Editing a nanobody against a bacterial AtuA-related protein

The target, an AtuA-related protein: MPKVMLKDVCHARSGDKGDTVNLGLLCYDPADYDWVKQHVTAEAVLKHFAPLAKGPARRFELPNLSAFNFLIEHALDGGVTKALMIDGHGKGYSACLLEMMIDCDVAPKGLASRGHPGQPTGEAA

The starting nanobody, numbered sequentially along the chain: QVKLEESGGGSVQTGGSLRLTCAASGRTDSILVMGWFRQAPGKEREFVSGILLMFGIIGYADSVKGRFTISRDNAKNTVDLQMNSLKPEDTAIYYCAAQLPEDSSAFNDEGAYWGQGTQVTVSS

Backbone model:
């Protein structure tokens, strides 16, 4: 059974409004959109951030952008903890998301067809 | 709660350029995605380009890649579509669309807010 790290399939960006964290997740290969949709649910994301975030989490599907947007409520109280979660590159929450390990029956097609987790597929040469 | 107003449409010859602007008003700080769809007579409305506003993540339909450029101005709550190397096949009504968090649908269906549309006509 394959175990896939999300960073190998997507890149992510993060931001916040009050105590809500906003995460954008972009598939490196558009062919992997449905694989990500199946495995990276709002529930999976919230579980990944537990107990740091209490939720709820909502997922917005952006198939025309090969992307998702997540809103995770009650993820921040502000202050020092927020600053430590956001490292010197502004990637604290997005870096955390990308470390998610996914147990799957079938690996994402774009990952299997690429020698490197970049986009677009087949342009490395 | 969100109003979208398109401008910049018109007529141009093949190979020409037009710039469309969509101005948003109302609950603009809640908009997740803005972009453009188009509908030619007798055809279904199709996605042209969109931008996830907070992160600047951009998508283009294959038919416009390399010719069209979407950009935003968050201070003015506008999204522009620069259309270069226009072809007769680009002739359509162009609609601005926006999706908010409370909408239940993807950015390509009835859940989005829509402008009234602006006509783009590309002659041979």
């Amino acid at each position: 059974m394959p175990k896939v790290m999300l960073k190998d399939v997507c890149h992510a960006r993060s931001g916040d409004k009050g105590d809500t964290v906003n995460l954008g997740l972009l598939c490196y290969d558009p062919a992997d959109y449905d694989w990500v949709k199946q495995h990276v649910t709002a529930e999976a994301v919230l579980k990944h951030f537990a107990p740091l975030a209490k939720g709820p989490a909502r997922r917005f599907e952006l198939p025309n952008l090969s992307a998702f947007n997540f809103l995770i409520e009650h993820a921040l109280d502000g202050g020092v903890t927020k600053a430590l979660m956001i490292d010197g590159h502004g990637k604290g929450y997005s870096a955390c998301l990308l470390e998610m390990m996914i147990d799957c029956d079938v690996a994402p097609k774009g990952l299997a067809s690429r020698g490197h987790p970049g986009q677009p597929t087949g342009e490395a040469a | 709660q969100v109003k979208l107003e398109e401008s910049g449409g018109g007529s141009v010859q093949t190979g020409g350029s037009l710039r469309l602007t969509c101005a948003a008003s109302g609950r603009t700080d809640s908009i997740l995605v803005m972009g453009w769809f188009r509908q030619a007579p007798g055809k279904e409305r199709e996605f042209v380009s969109g931008i996830l506003l907070m992160f600047g993540i951009i998508g283009y339909a294959d038919s416009v890649k390399g010719r069209f450029t979407i950009s935003r101005d968050n201070a003015k709550n506008t999204v522009d579509l620069q259309m270069n190397s226009l072809k007769p096949e680009d002739t359509a009504i162009y609609y601005c669309a926006a999706q908010l968090p409370e909408d239940s649908s993807a950015f390509n269906d009835e859940g989005a807010y829509w402008g009234q549309g602006t006509q783009v006509t590309v002659s041979s």

All structures and outcomes here come from computational prediction, not measurement, and real binding may differ.

Up, down or flat: where does predicted binding go with Gly50Phe, Gly56Ser and Ala106Glu together? Far down. In the starting nanobody, CDR2 residues Gly50 and Gly56 graze target Leu65 and Arg13, and Ala106 in CDR3 grazes target Glu61. The variant has no reliable pose. Crowding by the phenyl ring or repulsion between glutamates could be responsible, but the edits cannot be separated. The starting design remains the incumbent, the best so far.

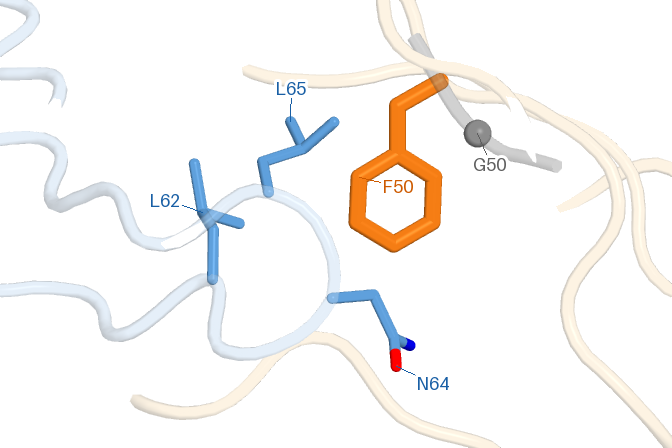
Gly50Phe is shown near target Leu62, Asn64 and Leu65, with the old side chain gray, the new one orange and target residues blue. In every panel, a dashed line is a polar contact in that particular model; the text goes by what most predictions agree on, which may be fewer bonds.

How does Leu100Asn change predicted affinity? It holds steady. Neither residue makes a lasting target contact from this CDR3 position, which probably explains why a polar amide can replace a hydrophobic side chain. Binder Leu32 picks up target Asn69, to no evident benefit, and the edit is not kept.

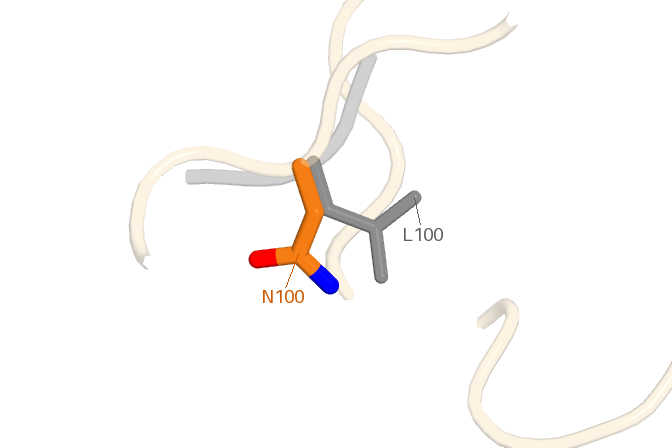
Leu100Asn is shown with no target residue close enough to draw.

Is binding preserved in the Phe55Lys variant? No, it is predicted to be greatly reduced. Phe55 in CDR2 lies against the target's strand residues Arg13, Ser14, Asn22, Leu23 and Gly24, and its backbone hydrogen-bonds to Arg13. With lysine, the model cannot place the nanobody with confidence. A positive charge beside the target's arginine is a plausible cause. Phe55 stays.

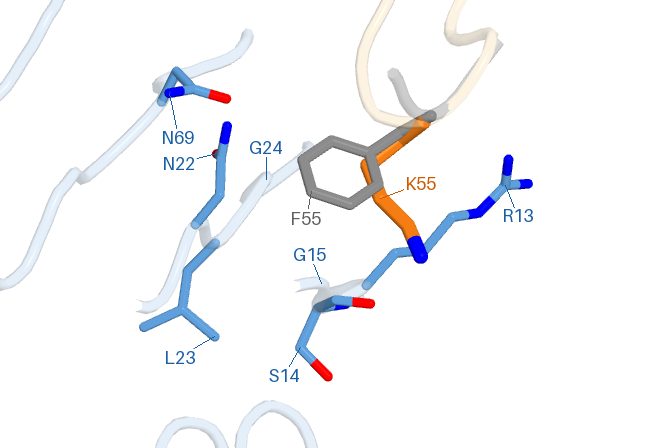
Phe55Lys, laid onto the incumbent's pose, is shown near target Arg13, Ser14, Asn22, Leu23 and Gly24.

What is the binding verdict on Phe55Gln? Indifferent, with no real change predicted. Glutamine keeps the backbone bond to target Arg13, rests against Arg13 and Gly24, and hydrogen-bonds to Asn22, including its backbone. Elsewhere, binder Asp29 gains a salt bridge to target Lys17. Polar bonds apparently compensate for the lost ring, suggesting that lysine's problem is charge. The incumbent stands.

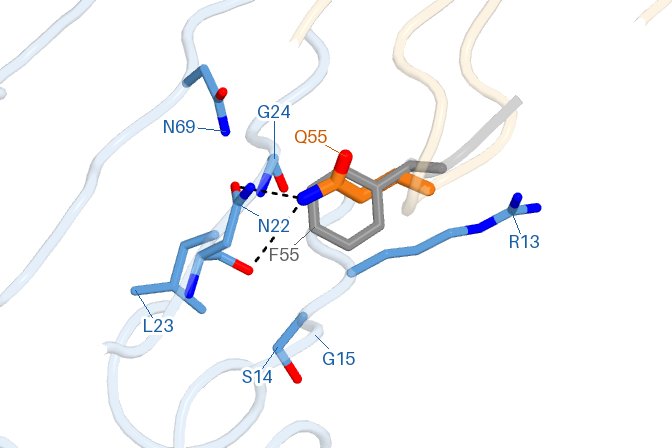
Phe55Gln is shown among target Arg13, Ser14, Asn22, Leu23 and Gly24.

Do Asp29Tyr, Gly50Ile and Pro101Trp together strengthen binding? No, predicted binding gets much weaker. Ile50 now leans on target Leu65, and Trp101 in CDR3 turns proline's faint contacts into packing on target Phe60 and Leu71 and a backbone bond to Arg58. However, Tyr29 in CDR1 loses aspartate's backbone bond to target Lys17, and binder Leu52 leaves target Asn69. Enlarging Gly50 is again a suspect, though unproven. All three edits are dropped.

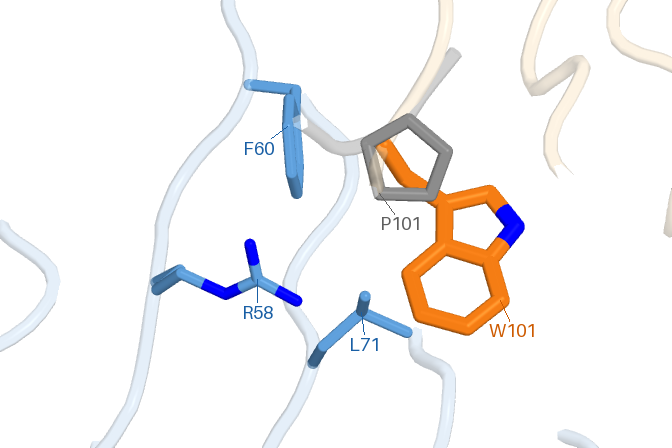
Pro101Trp is shown beside target Arg58, Phe60 and Leu71.

Does Leu32Met send predicted binding up, down or nowhere? Up. Leucine at this CDR1 position sits against target Phe60, while methionine contacts both Phe60 and Asn69. Its longer, flexible side chain may fit better across these strands while remaining hydrophobic enough for the ring. The Met32 variant becomes the incumbent.

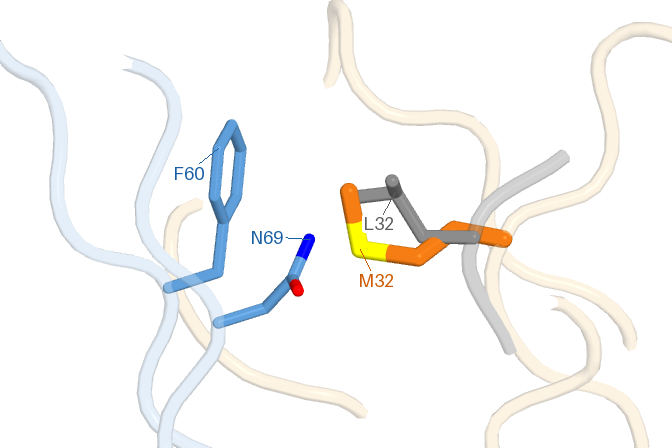
Leu32Met is shown with target Phe60 and Asn69.

What happens to predicted affinity with Ile51Phe, Ile57Tyr and Phe107Ile? It stays about level. In CDR2, Ile57 meets only target Leu26, whereas tyrosine spreads over His11, Arg13, Gly24, Leu25, Leu26 and Ala124, hydrogen-bonding to His11 and the Arg13 backbone. Phe51 only brushes target Leu65, as isoleucine does. Ile107 in CDR3 loses light contacts with target Glu61 and Leu62, and binder Leu52 leaves target Asn69. Gains and losses may cancel, and nothing is kept.

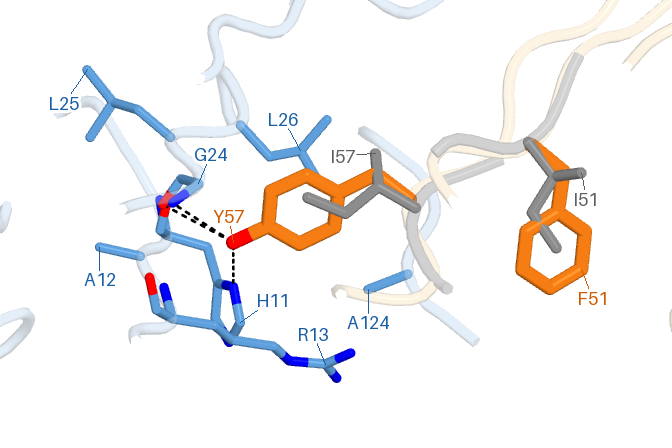
Ile57Tyr and Ile51Phe are shown with target His11, Arg13, Gly24, Leu25, Leu26 and Ala124.

Is binding preserved with Leu52Trp, Gly56Asn and Gly59Ser, all in CDR2? No, the model expects a large loss. Leu52 nestles against target Leu62 and Asn69, and tryptophan extends this to Gly24, Leu26, Leu65, Ala67 and Phe68, with a hydrogen bond to Asn69. Asn56 and Ser59 add hydrogen bonds to the backbones of target Ala125 and Asn64, respectively, although binder Pro101 loses its backbone bond to target Arg58. These mostly richer contacts do not explain the drop. The incumbent is unchanged.

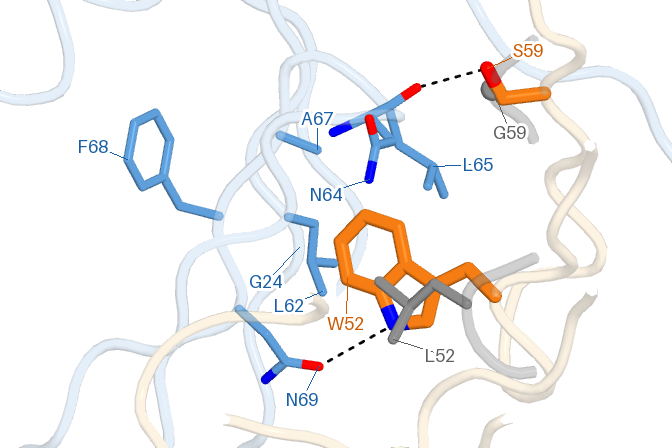
Leu52Trp and Gly59Ser are shown near target Gly24, Leu62, Asn64, Leu65 and Asn69.

What is the verdict on Ile51Phe alone? Unfavorable, with weaker binding predicted. Isoleucine's faint contact with target Leu65 disappears, and neighboring binder Leu52 loses target Asn69. The ring may disturb how CDR2 sits, in which case the accompanying edits probably offset its cost in the earlier combination. Ile51 stays.

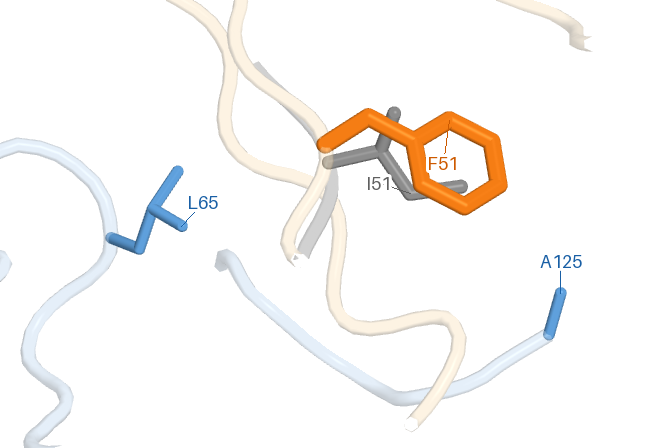
Ile51Phe is shown with target Leu65 and Ala125.

Does combining Ile51Tyr, Gly56Leu and Phe107Tyr strengthen binding? No, predicted binding is far weaker. Leu56 makes a backbone hydrogen bond with target Ala125, which glycine only skims. Both tyrosines lose their predecessors' light contacts, and binder Leu52 again leaves target Asn69. This fits a cost for a ring at position 51, though the other edits may contribute. None is retained.

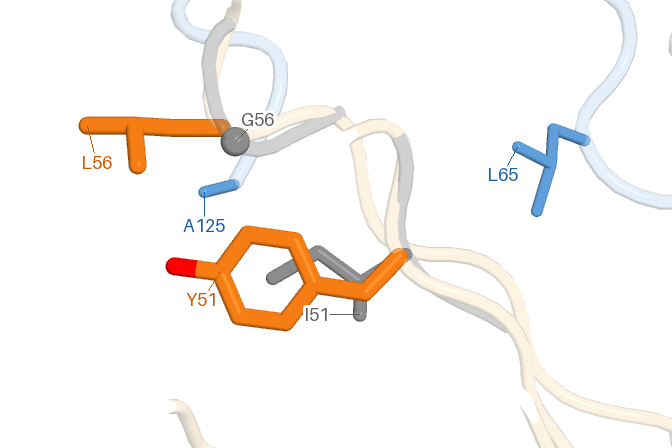
Gly56Leu and Ile51Tyr are shown with target Leu65 and Ala125.

Is predicted binding up, down or flat after Ser105Ala? Flat. This CDR3 serine has no stable target contact, and alanine just reaches target Glu61. The hydroxyl seems dispensable, and a methyl group offers little in exchange. The incumbent keeps serine.

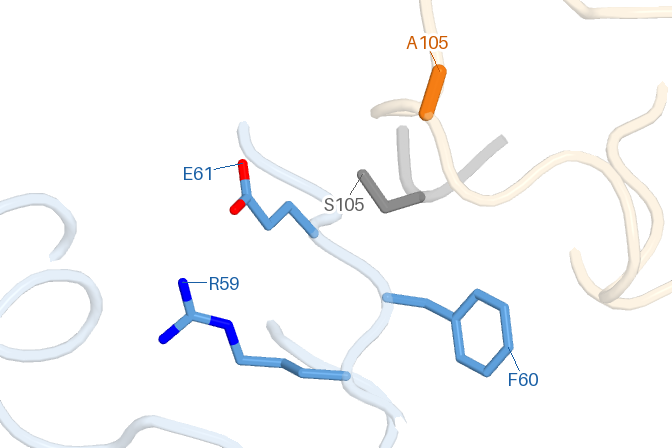
Ser105Ala is shown beside target Arg59, Phe60 and Glu61.

How does predicted affinity respond to Leu52Pro, Gly56Asn and Ser105Leu? It falls steeply. Leu105 gains packing on target Phe60, and both it and binder Phe107 form backbone hydrogen bonds with target Glu61. But Pro52 trades leucine's contacts with target Leu62 and Asn69 for Leu65, Asn56 makes no lasting contact, and binder Phe55 loses its bond to target Arg13. Proline's rigidity or the loss of glycine's flexibility may distort CDR2, masking any benefit in CDR3. The variant is discarded.

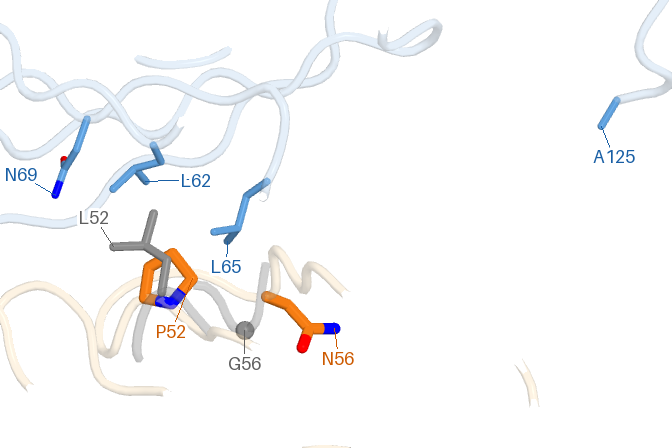
Leu52Pro and Gly56Asn are shown with target Leu62, Leu65, Asn69 and Ala125.

Does binding survive Gly50Arg? No, it is predicted to be sharply reduced. Glycine sits just within reach of target Leu65, and arginine leaves no dependable pose. Here the edit is isolated. Together with the phenylalanine and isoleucine variants, it suggests too little room for a bulky side chain, whatever its chemistry. Gly50 stays.

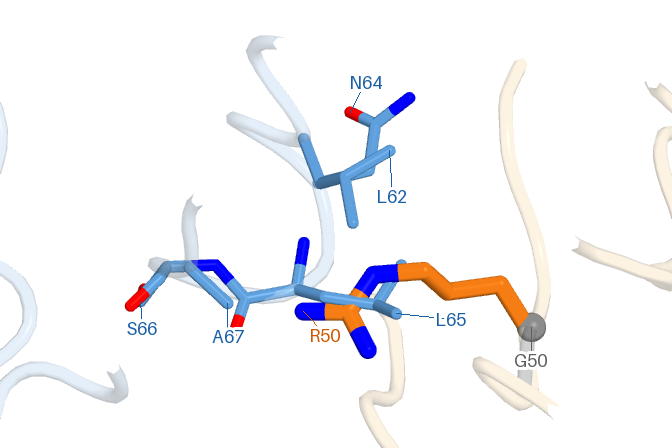
Gly50Arg, laid onto the incumbent's pose, is shown near target Leu62, Asn64, Leu65, Ser66 and Ala67.

What is the verdict on Asp103Glu, Ser105Glu and Ala106Thr, all in CDR3? Favorable, with stronger binding predicted. Glu103 gives up aspartate's slight contact with target Arg58. Glu105, unlike serine, forms a backbone hydrogen bond with target Glu61, as does binder Phe107. Thr106 settles against target Glu61 and Pro63, where alanine only grazes Glu61. The loop appears to pair with the target's strand, although no single edit can be credited. All three join Met32 in the new incumbent.

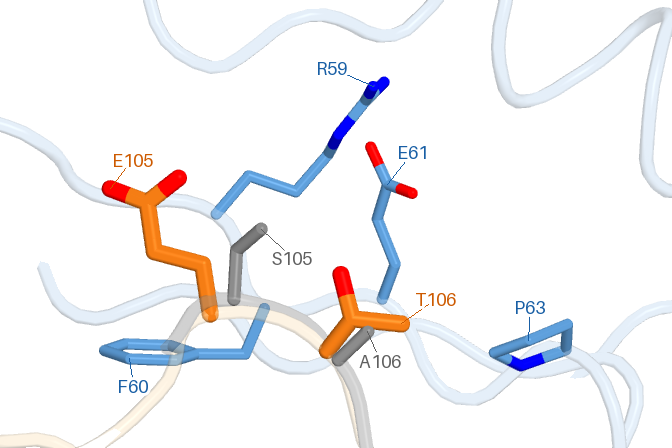
Ser105Glu and Ala106Thr are shown along target Arg59, Phe60, Glu61 and Pro63.

Does Gln99Leu strengthen binding? Yes, according to the prediction. Glutamine in CDR3 is in marginal contact with target Leu62, whereas leucine presses against target Phe60. A nonpolar side chain probably suits that aromatic surface better than an amide, and the edit is kept.

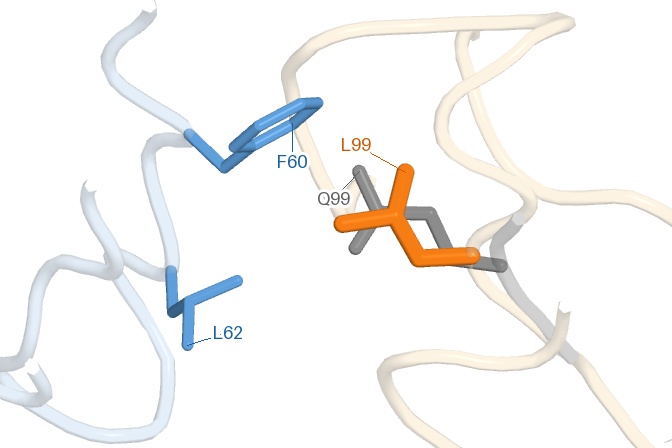
Gln99Leu is shown with target Phe60 and Leu62.

This variant is the best overall, combining Leu32Met, Gln99Leu, Asp103Glu, Ser105Glu and Ala106Thr. It has a confidently modelled interface and is predicted to bind far better than the starting nanobody.

Its sequence: QVKLEESGGGSVQTGGSLRLTCAASGRTDSIMVMGWFRQAPGKEREFVSGILLMFGIIGYADSVKGRFTISRDNAKNTVDLQMNSLKPEDTAIYYCAALLPEESETFNDEGAYWGQGTQVTVSS

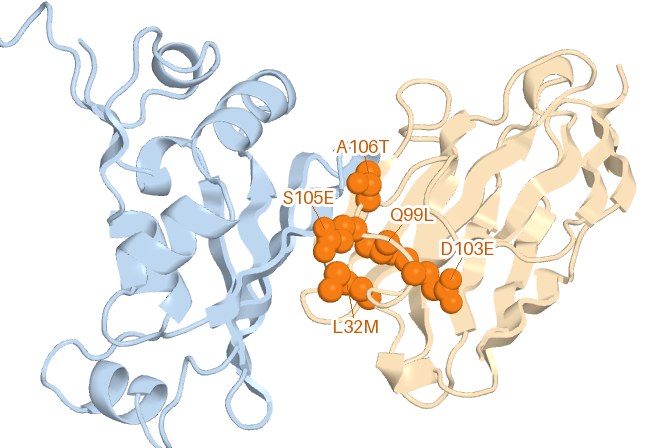
The final complex is shown with the target pale blue, the binder pale orange and the side chains that differ from the start as orange spheres.

Against this target, the predictions favor covering Phe60 with nonpolar side chains, here binder Met32, Leu99 and Pro101, with Met32 also reaching target Asn69 and Leu71. They favor a CDR3 that follows the strand bearing Phe60: binder Glu105 and Phe107 make backbone bonds with target Glu61, Thr106 rests on it, and Glu105 forms a salt bridge with target Arg58 in the final model.

Hydrophobic binder residues carry the rest of the interface: Val33 and Leu52 on target Leu62, framework Phe47 on the helical Asn64 and Leu65, Met54 on Gly15 and Asn22, and Ile57 on Leu26. Binder position 55, beside target Arg13, accepts phenylalanine or neutral glutamine, but not lysine. The predictions argue against bulk at binder position 50 and aromatic rings at 51. They also favor keeping Leu52 and Gly56, though less firmly, since these change only in combination with other edits. Extra contacts alone do not ensure better predicted binding, especially when they come from rebuilding CDR2.